Scientist: How does a small binder hold a surface that mixes bare backbone edges, greasy patches and charged side chains? The target is a xylose isomerase-like TIM barrel domain-containing protein from Gammaproteobacteria.

Target sequence: MPEPHRRLDQSRPGRYPRRGRGDREYGGPGHQPGWRFEHLAEIIEQVDDKSRVGVCIDTCHAFAAGYDLRTPEACTATLDEFGKVVGFDYLRGMHLNDAKSEFASRVDRHHSLGRGNIGLDAFTTIMRDPRIDEIPLVLETIEPEIWAEEIAWLRAQAANE

Starting 63-residue binder: QYFFDMGIFDYEEDKEDNAIILENLNGDRMEIYKDEDDDELTAYIYDKDDDKPREYPALLKER

Colleague: It needs to replace the water it displaces with well-matched partners. At the start, binder strand 1 pairs with the target backbone from Arg52 to Cys56, and strand 5 with the stretch from Glu134 to Leu139. All structures and outcomes here are computed predictions, not measurements.

Scientist: Each trial modifies the baseline, the best design so far. What does p.Leu59Gln+p.Lys61Tyr do?

Colleague: Computed binding goes down. In strand 5, Gln59 keeps the backbone pairing but gives up leucine's contacts with target Leu137, Ile151, Leu154 and Arg155. Tyr61 loses lysine's salt bridge to target Asp133 and its hydrogen bonds to the Met127 and Asp129 backbone. Either loss could be responsible.

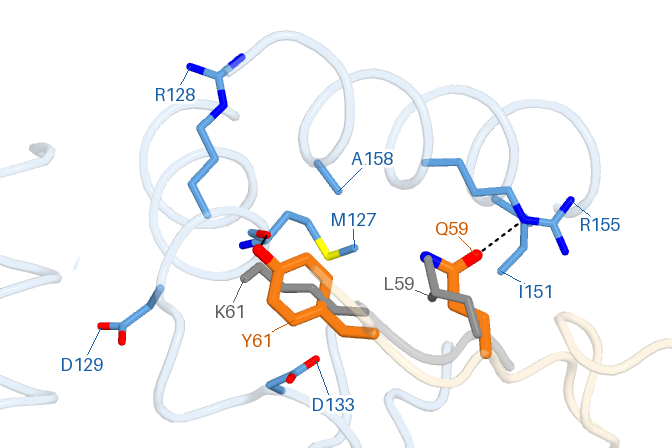
Substitutions p.Leu59Gln+p.Lys61Tyr near target Asp133, Ile151 and Arg155, with old side chains gray, new ones orange and target residues blue. Throughout, dashed lines are the polar contacts of just the one model drawn; the discussion ignores those that don't recur across predictions.

Scientist: And p.Leu59Ala+p.Arg63Trp?

Colleague: Predicted affinity decreases. Ala59 is too short for the largely hydrophobic patch that leucine fills, and terminal Trp63 finds no lasting partner where arginine only grazed the target. Binder Lys61 also loses its backbone bond to target Glu134. Both trials suggest that Leu59 matters, though neither isolates it.

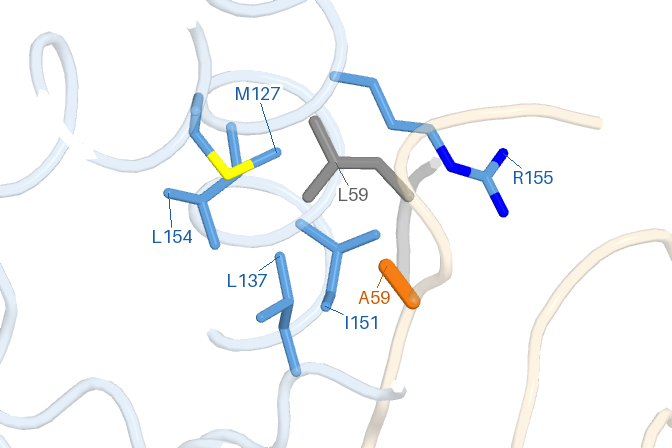
Substitution p.Leu59Ala beside target Leu137, Ile151 and Leu154.

Scientist: What about p.Tyr11His+p.Tyr56Pro?

Colleague: Computed binding falls sharply, and the binder can no longer be placed reliably. Tyr11 in strand 1 lay against target Arg92, and Tyr56 in strand 5 against Leu139, Glu140 and Trp147. Proline lacks an amide hydrogen and may distort the strand, but both pairing strands change at once.

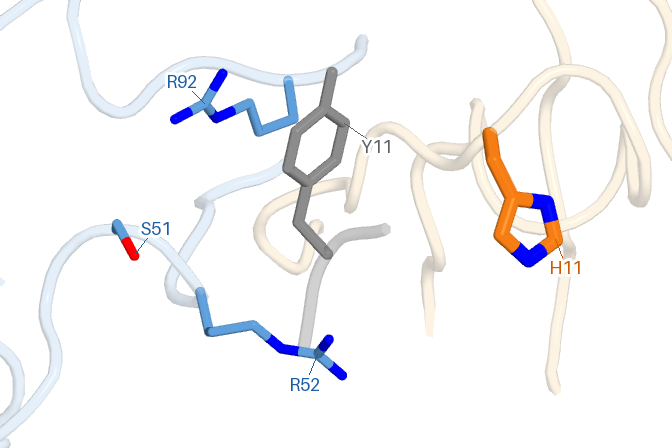
Substitution p.Tyr11His, laid onto the earlier design's pose, near target Arg52 and Arg92.

Scientist: How does p.Ala58Ser fare?

Colleague: It is predicted to be deleterious. Ser58 still meets target Val138 and adds a hydrogen bond to the Leu137 backbone, but the binder shifts and its Pro57 loses side-chain contact with target Leu139. The bond may not repay the cost of burying a hydroxyl.

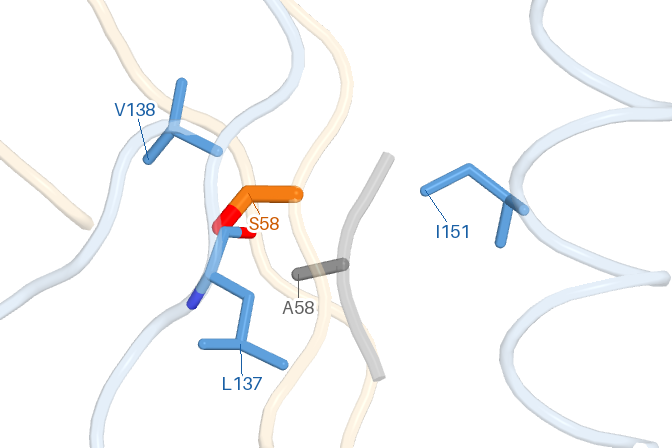
Substitution p.Ala58Ser beside target Leu137 and Val138.

Scientist: What comes of p.Ile8Val+p.Met30Glu?

Colleague: Predicted affinity increases, making this the baseline. Val8 retains isoleucine's contacts with target Leu40, Ile43 and Ile44. In strand 3, Glu30 trades methionine's contact with target Val138 for a hydrogen bond to His95, and binder Glu12 gains a salt bridge to target Arg52. The polar gains may help, but the substitutions aren't separated.

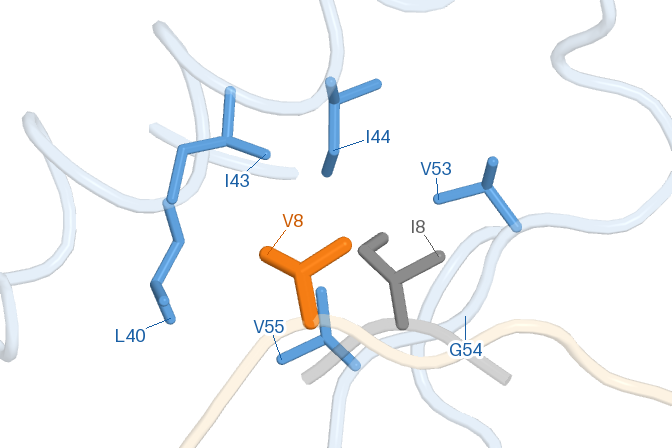
Substitution p.Ile8Val among target Leu40, Ile43 and Ile44.

Scientist: And p.Met6Gln+p.Tyr33Phe+p.Tyr56Thr?

Colleague: That is inferior by the score. Polar Gln6 abandons the cluster of target Trp35, Phe37, Ile57 and His61 that methionine reaches from its loop. Thr56 bonds to the target's Leu139 backbone but loses the ring's contact with Trp147. Position 33 stays off the interface, so lost hydrophobic burial is the likelier cause.

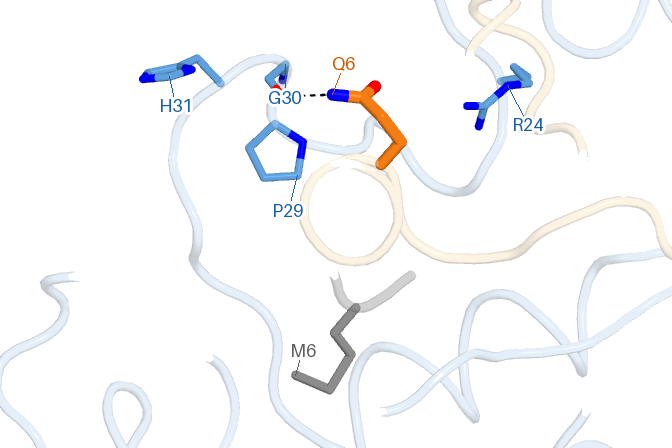
Substitution p.Met6Gln, with the old binder laid onto the new pose, near target Arg24, Pro29 and His31.

Scientist: What does p.Ile21Val+p.Leu41Ile do?

Colleague: It is predicted to diminish binding. Loop residue Leu41 rested against target Pro136, whereas Ile41 doesn't. Position 21 in strand 2 has no stable target contact either way, so trimming it might act through the binder's own fold.

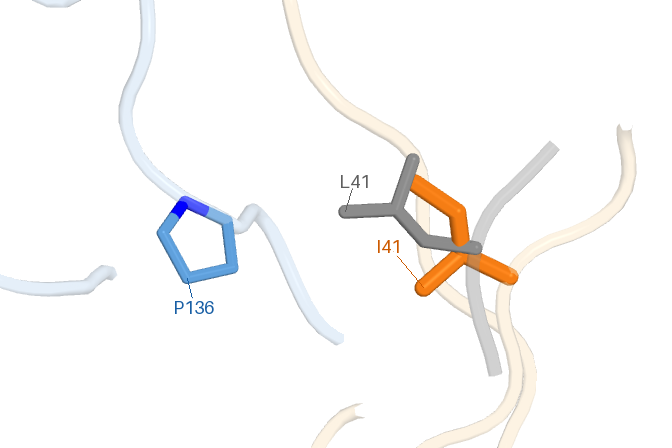
Substitution p.Leu41Ile near target Pro136.

Scientist: How about p.Asp5Tyr+p.Tyr33Glu?

Colleague: Computed binding goes down. Asp5 sat against target His61, while the bulkier tyrosine only brushes it, Cys56 and Asp58. Glu33, like the tyrosine before it, stays clear of the target. The contacts explain little beyond that.

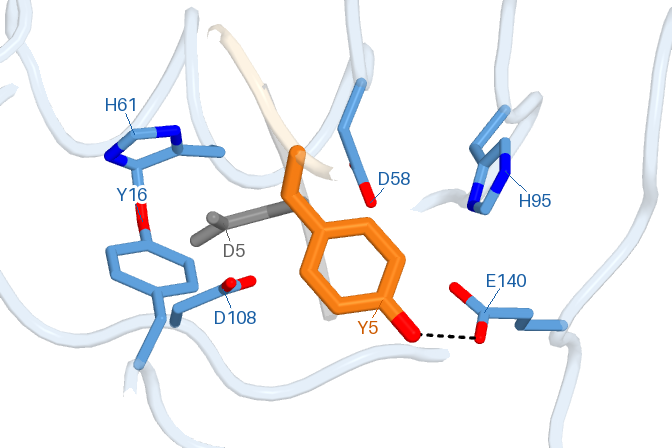
Substitution p.Asp5Tyr near target Asp58 and His61.

Scientist: And p.Lys34Gly+p.Asp35Gly+p.Tyr56Asn?

Colleague: Predicted affinity decreases greatly. Asn56, like threonine earlier, replaces the ring's contacts with a hydrogen bond to the target's Leu139 backbone. Binder Glu12 also loses its bridge to target Arg52. Positions 34 and 35 have no lasting target contact, but adjacent glycines could loosen their loop.

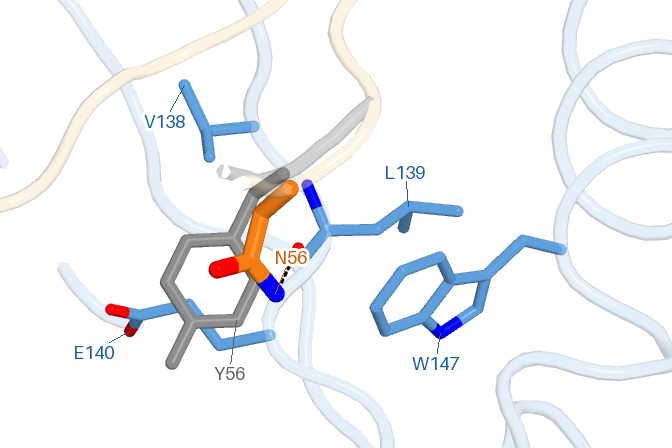
Substitution p.Tyr56Asn near target Leu139, Glu140 and Trp147.

Scientist: What follows from p.Asp5Arg+p.Val8Met?

Colleague: The pair is predicted to be deleterious, although Arg5 forms a salt bridge with target Glu140. Met8 reaches target Val53 but leaves Leu40, and binder Gly7 loses its backbone bond to target Cys56. The longer side chains may push strand 1 out of place.

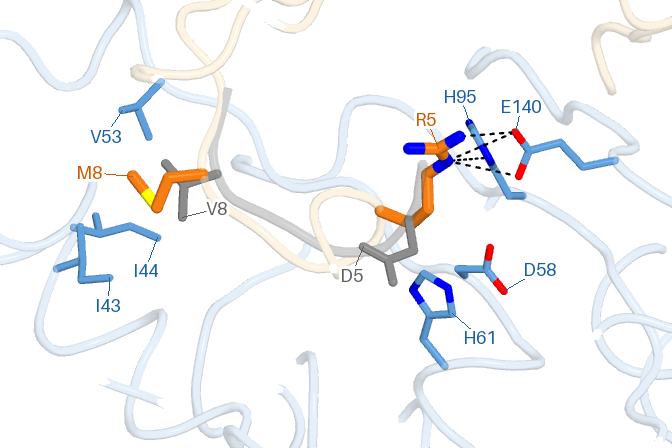
Substitutions p.Asp5Arg+p.Val8Met near target Ile43, Ile44, Val53 and Glu140.

Scientist: And p.Phe3Met+p.Leu41Trp?

Colleague: Computed binding goes up, and both are carried forward. Loop position 3 switches from target His110 to Asp108, while Trp41 lets go of Pro136. As the binder shifts, its Asp10 settles against target Arg52 and its Lys61 against Leu137. The contacts offer no clear reason for the gain, but touching Pro136 from position 41 appears dispensable.

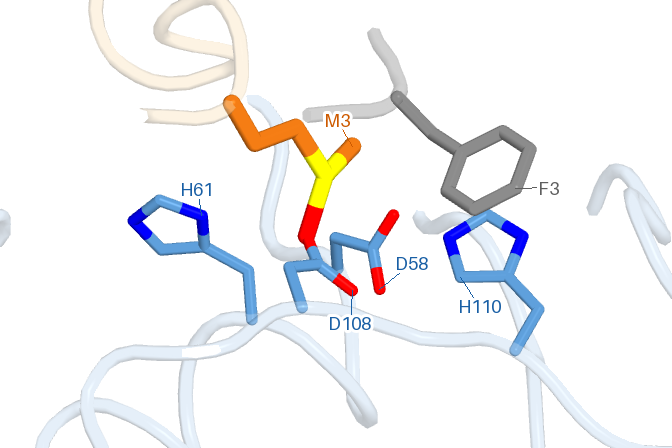
Substitution p.Phe3Met, with the old binder laid onto the new pose, near target Asp108 and His110.

Scientist: What about p.Asp5Ser+p.Phe9Tyr+p.Leu60Tyr?

Colleague: This set is predicted to boost binding and becomes the baseline. Asp5 had come to merely skim target Trp35, whereas Ser5 hydrogen-bonds to His61. Tyr60 keeps leucine's contacts with target Glu134, Ile135 and Pro136 and adds a bond to the Glu134 backbone. Tyr9 meets target Gly54 and Cys56 as phenylalanine did. Any of them could contribute.

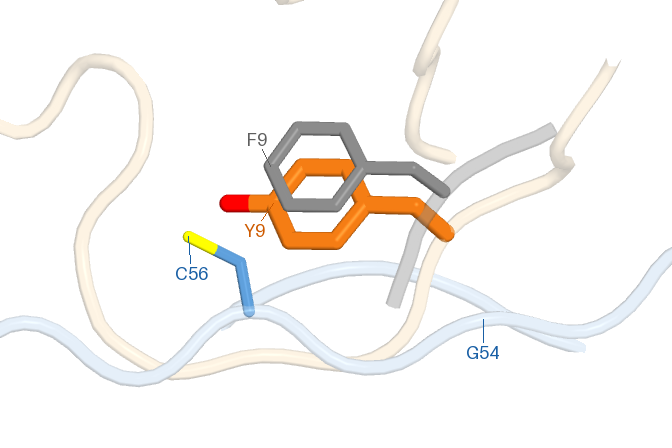
Substitution p.Phe9Tyr beside target Gly54 and Cys56.

Scientist: How does p.Leu25Asp+p.Glu40Trp compare?

Colleague: It is inferior by the score. Loop residue Asp25 keeps leucine's contact with target Tyr26 but loses Arg24. Glu40 hardly reached target Arg155, while Trp40 touches His5, Ala148 and Ile151. Elsewhere, binder Asp10 and Asp14 lose polar links to target Arg19 and Tyr16, which may outweigh the added burial.

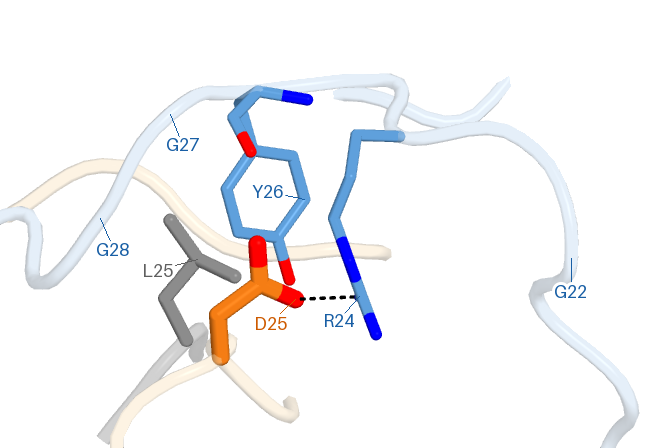
Substitution p.Leu25Asp near target Arg24 and Tyr26.

Scientist: And p.Leu22Phe?

Colleague: It is predicted to be beneficial and joins the baseline. From strand 2, leucine scarcely reached target Arg92, but phenylalanine lies against both Arg92 and Gly54. The ring probably fills the room that glycine leaves. The shifted binder also gains contacts from its Tyr2 to target Asp108 and His110, while losing others to Tyr16 and Arg19.

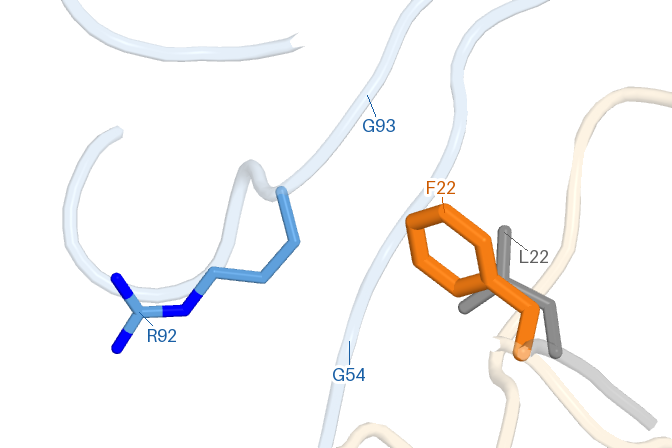
Substitution p.Leu22Phe beside target Gly54 and Arg92.

Scientist: What does p.Ser5Pro+p.Ala19Leu+p.Glu55Ile do?

Colleague: It is predicted to be neutral, so the baseline stays. Pro5 gives up serine's hydrogen bond to target His61, while the newly enlarged Leu19 in strand 2 reaches target Tyr16, and Ile55 in strand 5 reaches target Leu8. Hydrophobic gains may offset polar losses.

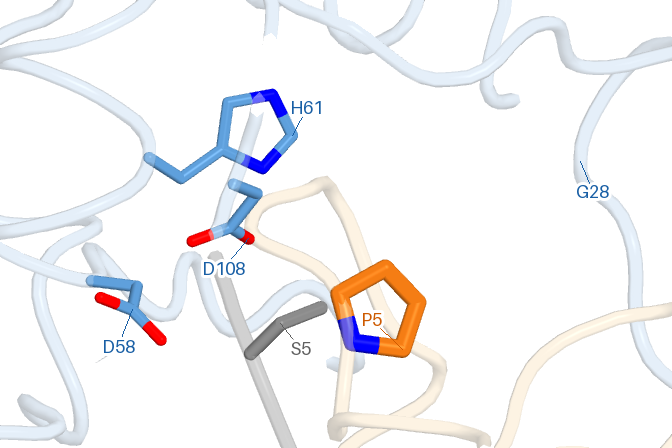
Substitution p.Ser5Pro near target Asp58 and His61.

Scientist: And p.Met6Leu+p.Leu25Ala+p.Glu36Pro?

Colleague: Predicted affinity decreases. Leu6 stays in methionine's cluster and adds target Leu40, but loses Ala62 and the backbone bond to His61. Ala25 no longer reaches target Arg24, and loop position 36 remains off the interface. Methionine's flexibility may fit better, though the other substitutions cloud that inference.

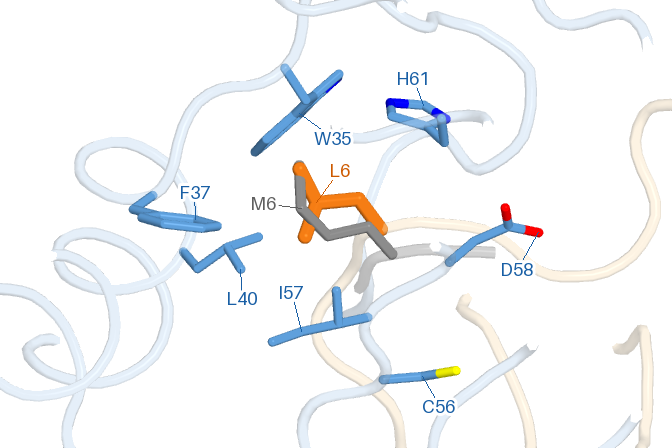
Substitution p.Met6Leu among target Trp35, Phe37, Ile57 and His61.

Scientist: What about p.Tyr9Phe?

Colleague: Computed binding goes down. Both rings keep the same contacts with target Gly54 and Cys56, but the binder moves, its Met6 losing the bond to target His61 and its Phe22 leaving Gly54. This reversal isolates the hydroxyl as helpful here, perhaps by steadying the pose, though no direct bond explains it.

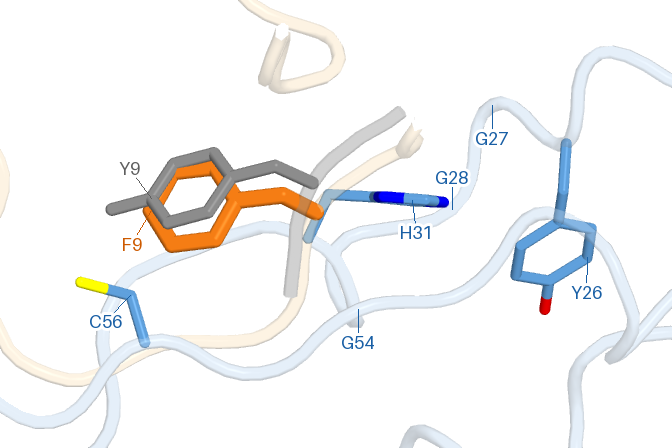
Substitution p.Tyr9Phe near target Gly54 and Cys56.

Scientist: Which design is best overall?

Colleague: The one carrying p.Phe3Met+p.Asp5Ser+p.Ile8Val+p.Phe9Tyr+p.Leu22Phe+p.Met30Glu+p.Leu41Trp+p.Leu60Tyr. Its predicted binding is far better than the start's, and its interface is modelled with confidence.

Final sequence: QYMFSMGVYDYEEDKEDNAIIFENLNGDREEIYKDEDDDEWTAYIYDKDDDKPREYPALYKER

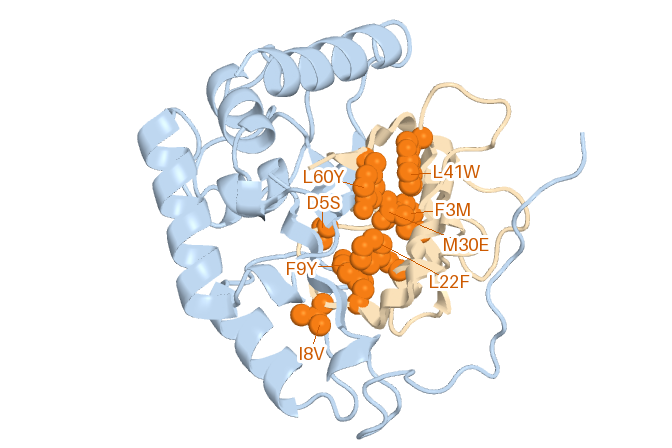
The final complex, with the target pale blue, the binder pale orange and side chains that differ from the start as orange spheres.

Scientist: So what does this target want from a binder?

Colleague: The predictions favor backbone pairing through strands 1 and 5, backed by fitted hydrophobic side chains: Met6 by target Trp35 and Phe37, compact Val8 by Leu40, Tyr56 against Trp147, and Leu59 by Ile151 and Leu154. Single substitutions support Tyr9, aromatic Phe22 and nonpolar Ala58. The favored design also has Tyr11 against target Arg92, Ser5 and Glu30 bonding to target histidines, Tyr60 bonding to the Glu134 backbone, and positive Lys61 facing Asp133.

The predictions disfavor polar residues at binder positions 6, 58 and 59, shrinking 59, losing the ring at 56, and bulk at 5 or 8, although most of that evidence comes from combined substitutions. An added hydrogen bond or salt bridge tends not to pay when it costs hydrophobic contact or backbone pairing along those strands.